Interviewer: The target is a DUF732 domain-containing protein, or one domain of it: MRRALSAALITLALAGCSAPSQSEPQPTTTESKPAVPKVTEEQSADLLKRISPVAPKFTQEEIATNSRYVCAAILQGGSDKALVATVVKHFNRADDPIADTEAAGVVEAIRANGFCQENGAS

The starting binder is a nanobody, numbered sequentially along its chain: EVQLVESGGGVVQPGGSLRLSCAASGSISNVSRMAWYRQAPGKQRELVALIISSGKTYSADSVKGRFTISRVNAKDTVYLQMNSLRPEDTALYYCYMLSAEGGRLYFYWGQGTLVTVSS

Co-folded model of the target and the binder:
Amino acid sequence: MRRALSAALITLALAGCSAPSQSEPQPTTTESKPAVPKVTEEQSADLLKRISPVAPKFTQEEIATNSRYVCAAILQGGSDKALVATVVKHFNRADDPIADTEAAGVVEAIRANGFCQENGAS
Amino acid sequence: EVQLVESGGGVVQPGGSLRLSCAASGSISNVSRMAWYRQAPGKQRELVALIISSGKTYSADSVKGRFTISRVNAKDTVYLQMNSLRPEDTALYYCYMLSAEGGRLYFYWGQGTLVTVSS
């Protein structure tokens, strides 16, 4: 007597409630984090040009790596405040601190670079 | 449209001094960084010196101890004092200012002033 499930469209709920069993942990290789795009050499050089002015002590490789952390937050739908905090976490140095307004600009530099795009082939 | 205008370049003998000046043609909101870059023939543009809004400075190792960046408080004006000049300092010197406003970075470049160190 339990028709209350009405899982009509629950396609996703199926993930939640009832279906843990089968996937006997297929070691789900993907912890479902969004795929963070890799940075090509050309994109890395562009990121260096855009970001080095506010982070002159970071190498090109460090900038590309840290930009991928920020990209992960972007792809997860982070708020502007959360994105700024992520930039500050990864681009701040005690001997060259980054201001919040500069960090907001780094977020936009990463968007403008274009490597961080999953939904839009715009 | 705001432009950066450099001055103070010229020809100087090795060991000489020059002072470069750069001013914005209008107001730039929230200037967070000012810098001098240079580009020698056949080379990539490189950062020479940087000053941030707190007054902290950075200089490239090749000019450390010889070049000093400074700014005028409350104005969009930056200077580069260049002492003990060497032939390898010969380059086109560009003024740079960065504004961080409204979640965006705005970059302003000057046209460059030529510094020639020779004989």

How does it sit on the target?

Designer: It has no reliable placement. Every structure and binding outcome here is predicted by computation, and none is measured. Each mutant is compared with the template, the best design so far.

Interviewer: Does A100G, in CDR3, make the binder less effective?

Designer: The alanine has no known contacts yet, but yes, predicted binding is weaker. The mutant is also unplaced, so contacts can't say why.

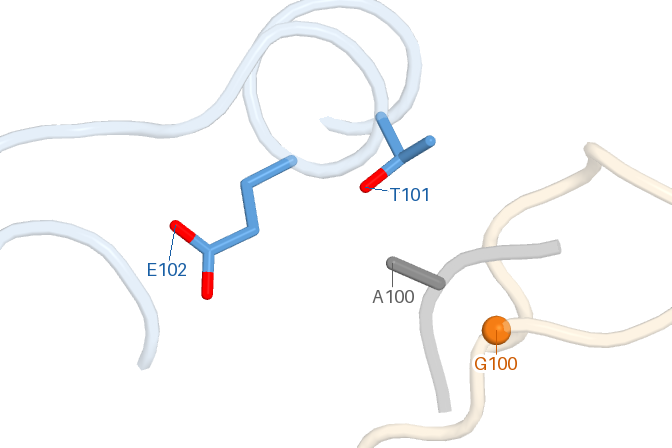
A100G near target T101 and E102, with the old side chain gray, the new one orange and target residues blue. These views use one predicted model apiece and draw its polar contacts as dashes; the text follows the consensus of the predictions, so the two can differ.

Interviewer: Is S53R, in CDR2, expected to keep, gain or lose binding?

Designer: Likely to keep it. The arginine finds no consistent partner, and the template stays.

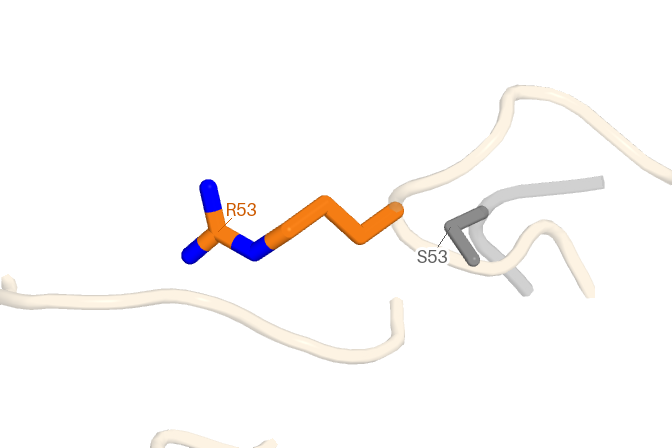
S53R, with no target residue close enough to draw.

Interviewer: Is L98N, in CDR3, harmful or helpful?

Designer: Harmful, by prediction. A polar amide may be a poor substitute for a hydrophobic side chain here, but neither design is placed well enough to tell.

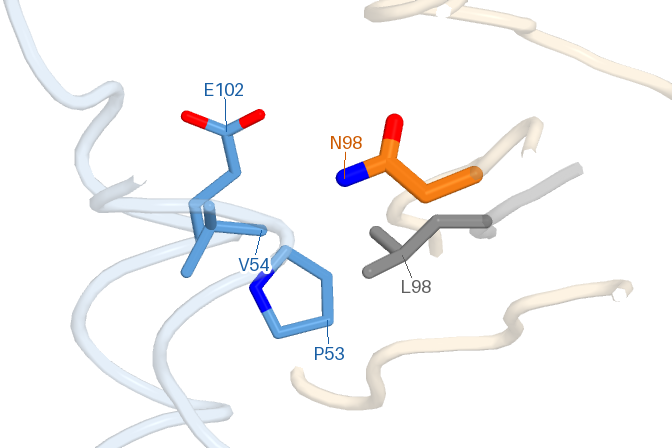
L98N near target P53, V54 and E102.

Interviewer: With F107Y, also in CDR3, would binding suffer?

Designer: No, it is predicted to improve, and this becomes the template. The binder now has a defined position, with Y107 against target P53 and hydrogen-bonded to the backbone of target R50. The added hydroxyl probably anchors the ring.

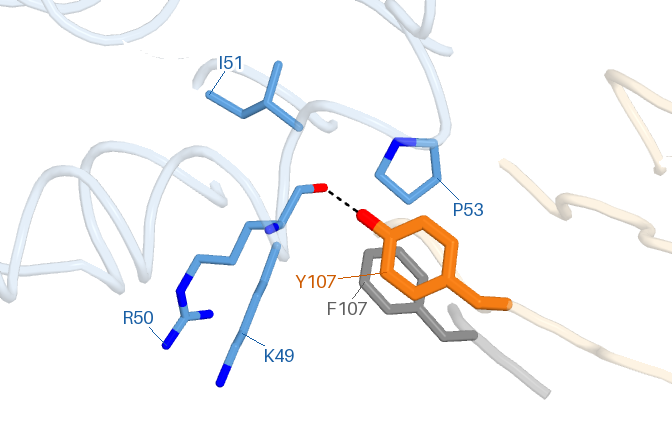
F107Y near target K49, R50, I51 and P53.

Interviewer: Binder A100 now rests on target T101 and E102. How does A100G look on this template?

Designer: Very poor: predicted binding deteriorates sharply, and the placement becomes uncertain. Glycine removes the methyl group and frees the backbone, either of which could unsettle the loop.

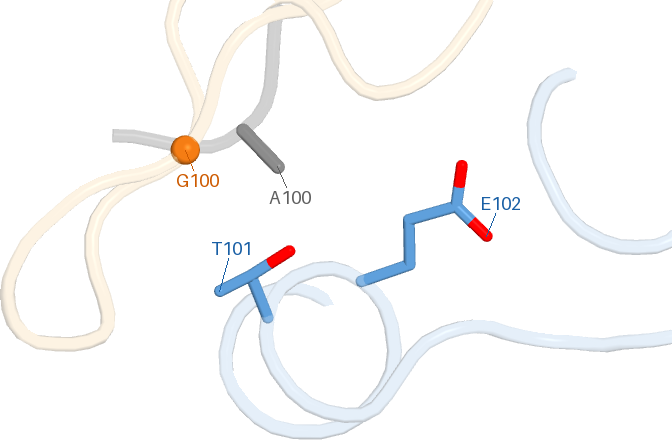
A100G beside target T101 and E102.

Interviewer: Binder S54, in CDR2, has no regular target contact. Does S54V make the binder less effective?

Designer: Yes, in the prediction, and it no longer settles in a clear position. No lost contact explains that, though branched valine might distort the loop.

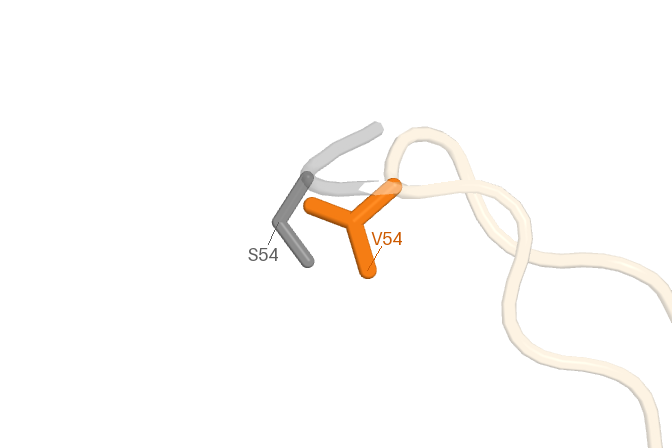
S54V, with no target residue within drawing range.

Interviewer: Binder G103, in CDR3, grazes A104, G105 and E108 on a target helix. Should G103D keep, gain or lose binding?

Designer: Likely to lose a great deal, leaving no dependable placement. Aspartate may crowd the helix and bring a negative charge too near target E108.

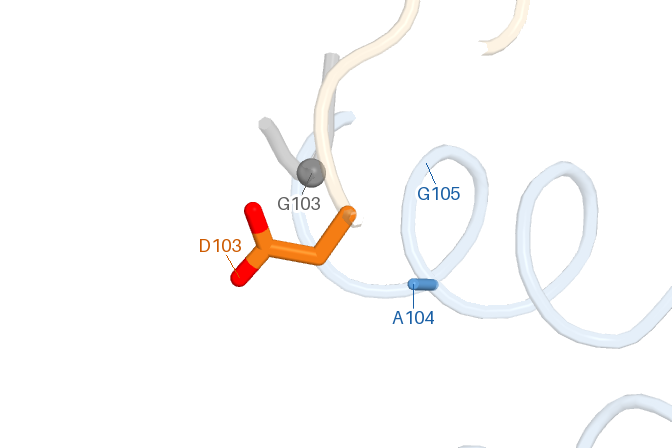
G103D beside target A104 and G105.

Interviewer: Binder Y96, in CDR3, lies against target P53 and hydrogen-bonds to its backbone. Is Y96F harmful or helpful?

Designer: Very helpful to predicted binding, so it joins F107Y in the template. F96 gives up the hydrogen bond but stays against the proline. The ring seems to be the useful part, and burying the hydroxyl may cost more than its bond repays.

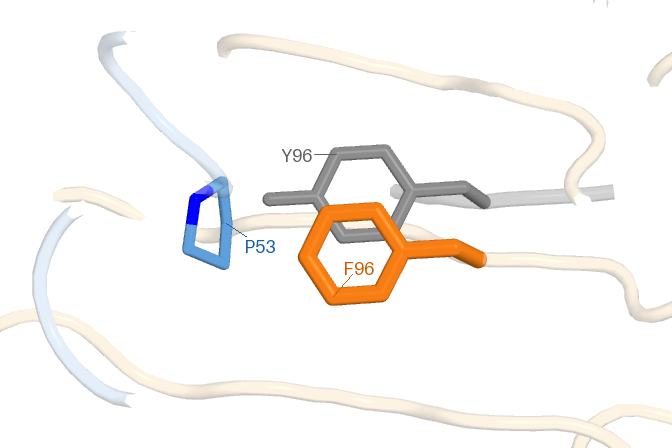
Y96F beside target P53.

Interviewer: Binder G103 still brushes the same helix residues. Would binding suffer with G103D on this template?

Designer: Yes, severely, in the model. D103 presses on target A104, and the interface shifts. Binder R33 trades a backbone hydrogen bond at target P97 for one at P53 and stops leaning on target E102. Binder L50 replaces L47 against target P56, and binder Y58 reaches target K57. Making room for a side chain apparently displaces the binder.

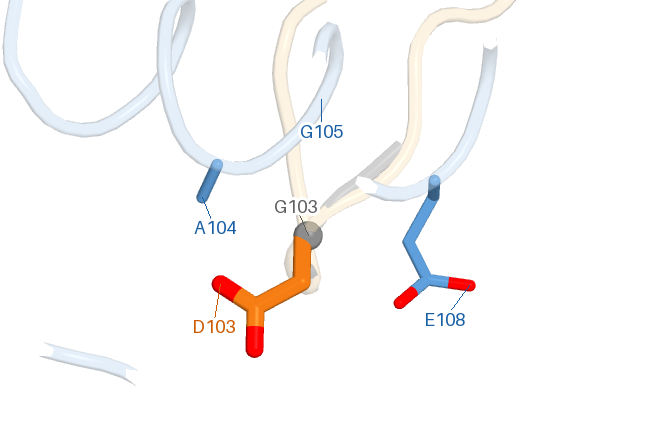
G103D near target A104, G105 and E108.

Interviewer: Binder S53 has no lasting contact in this template. How does S53R look now?

Designer: Poor; modelled binding declines. The arginine still finds no partner, while binder R33 loses its packing against target E102. Any effect is probably indirect and depends on context, since this mutation is neutral in the starting design.

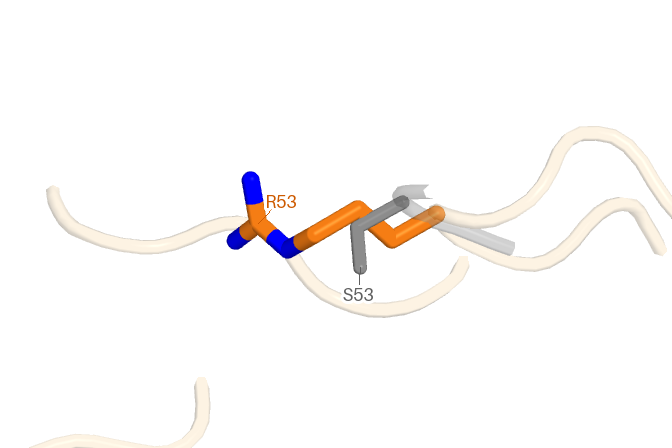
S53R, with no target residue near enough to show.

Interviewer: With F96 present, binder A100 still sits on target T101 and E102. Does A100G make this binder less effective?

Designer: Yes, it is expected to bind less well. G100 only skims target T101. Binder I52, Y58 and L98 gain contacts with target P97, K57 and P53 respectively, without making up the loss. Glycine fares worse on every template tried, suggesting that alanine supplies a snug fit or useful stiffness.

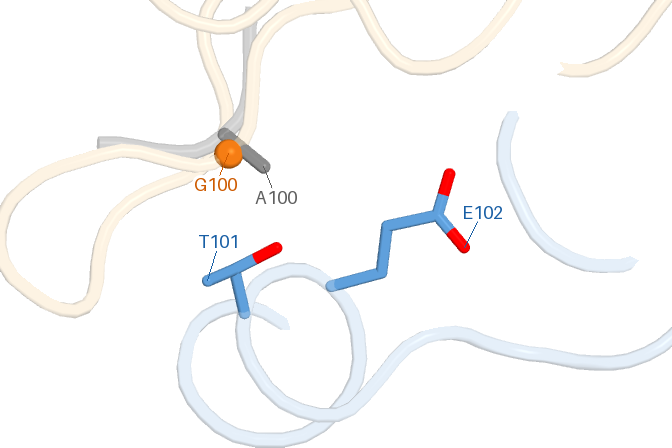
A100G next to target T101 and E102.

Interviewer: Binder L105, in CDR3, nestles against target V54 and G105. Is L105Y expected to keep, gain or lose binding?

Designer: Likely to lose heavily. Y105 keeps both contacts, touches target E102 and hydrogen-bonds to the backbones of target E102 and V106. However, binder Y107 stops resting on target R50. The larger ring may disturb the fit more than its bonds can offset.

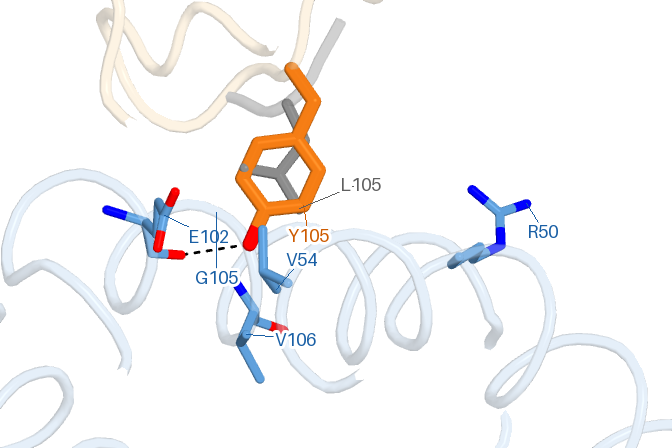
L105Y among target R50, V54, E102, G105 and V106.

Interviewer: Its neighbour in the binder, R104, lies along target E108. Is R104K harmful or helpful?

Designer: Neither; the prediction is roughly neutral, so the template keeps arginine. K104 lightly touches target G105 and E108, and binder I52 gains contact with target P97. Either positive side chain may suffice near the glutamate.

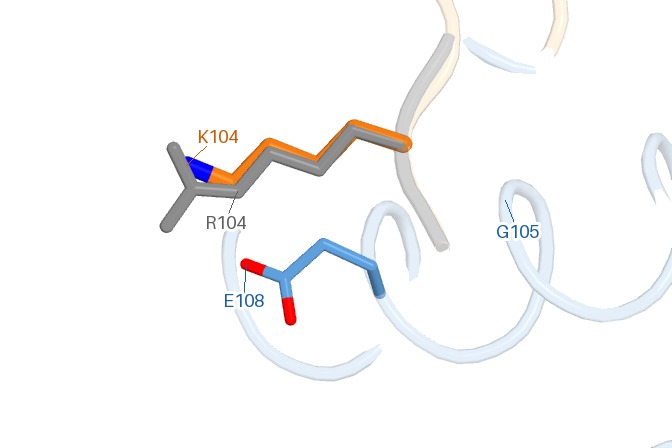
R104K near target G105 and E108.

Interviewer: Back at binder L105, against target V54 and G105, would binding suffer with L105I?

Designer: Yes, predicted binding falls steeply. Isoleucine touches the same residues, so the contacts don't explain it. Taken with tyrosine, it suggests that leucine's exact shape matters.

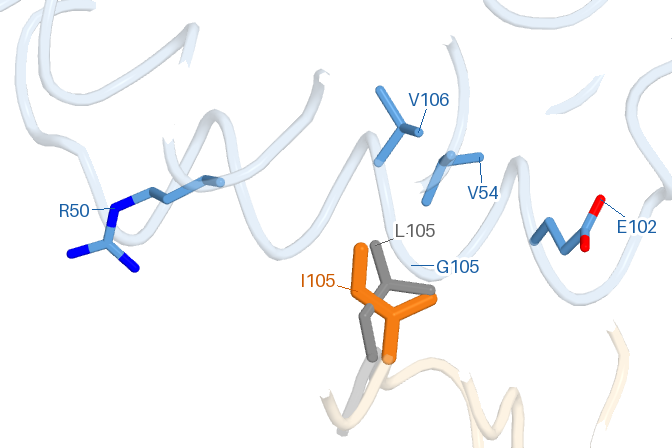
L105I among target R50, V54, E102, G105 and V106.

Interviewer: Binder Y107 rests on target R50 and P53 and hydrogen-bonds to the R50 backbone. How does Y107T look?

Designer: Very poor, with a large predicted loss. T107 keeps only the contact with target P53. Threonine has a hydroxyl but probably lacks the reach, while the original phenylalanine has the ring but no hydroxyl. Tyrosine supplies both.

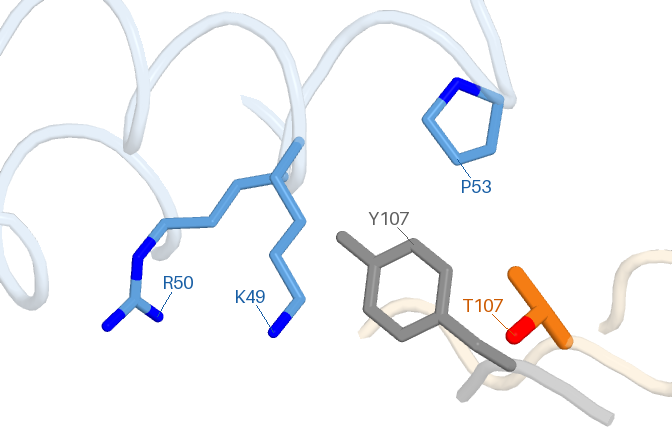
Y107T near target K49, R50 and P53.

Interviewer: Which design is best overall?

Designer: The one carrying Y96F and F107Y, which has a confidently modelled interface and is predicted to bind far better than the start: EVQLVESGGGVVQPGGSLRLSCAASGSISNVSRMAWYRQAPGKQRELVALIISSGKTYSADSVKGRFTISRVNAKDTVYLQMNSLRPEDTALYYCFMLSAEGGRLYYYWGQGTLVTVSS

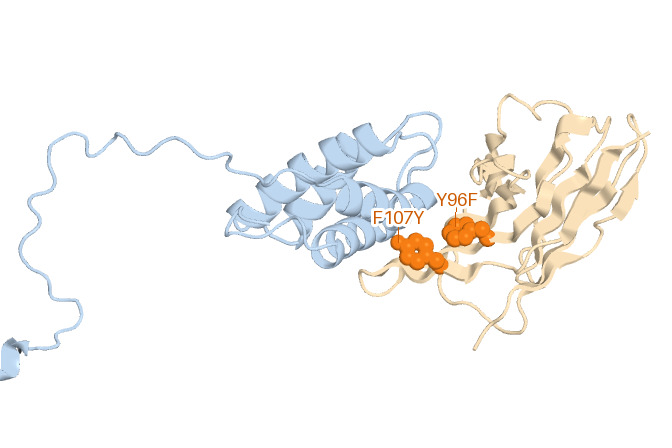
The whole final complex, with the target pale blue, the binder pale orange and the Y96F and F107Y side chains as orange spheres.

Interviewer: What does this target want from a binder?

Designer: The predictions favor hydrophobic cover for target P53 and V54. Binder F96 and Y107 meet the proline, while L98 and L105 meet the valine. A plain phenyl ring is preferred at 96, a tyrosine that reaches the target R50 backbone at 107, and leucine at 98 and 105.

Along the target helix from T101 to E108, they favor a close fit, with alanine at binder 100, glycine at 103, and arginine or lysine at 104.

Other modelled contacts surround these, though no mutation tests them. Binder R33 forms salt bridges with target D96 and E102 and hydrogen bonds to the backbones of target V54 and P97. Binder S32 hydrogen-bonds to target E102, binder Y58 does so to the target D95 backbone, and framework L47 covers target P56.

The predictions argue against glycine at binder 100, aspartate at 103, asparagine at 98, a bulkier or differently branched residue at 105, and removing the ring at 107. Enlarging the CDR2 serines at 53 and 54 brings no predicted gain and can hurt. At this site, fit appears to matter more than extra hydrogen bonds.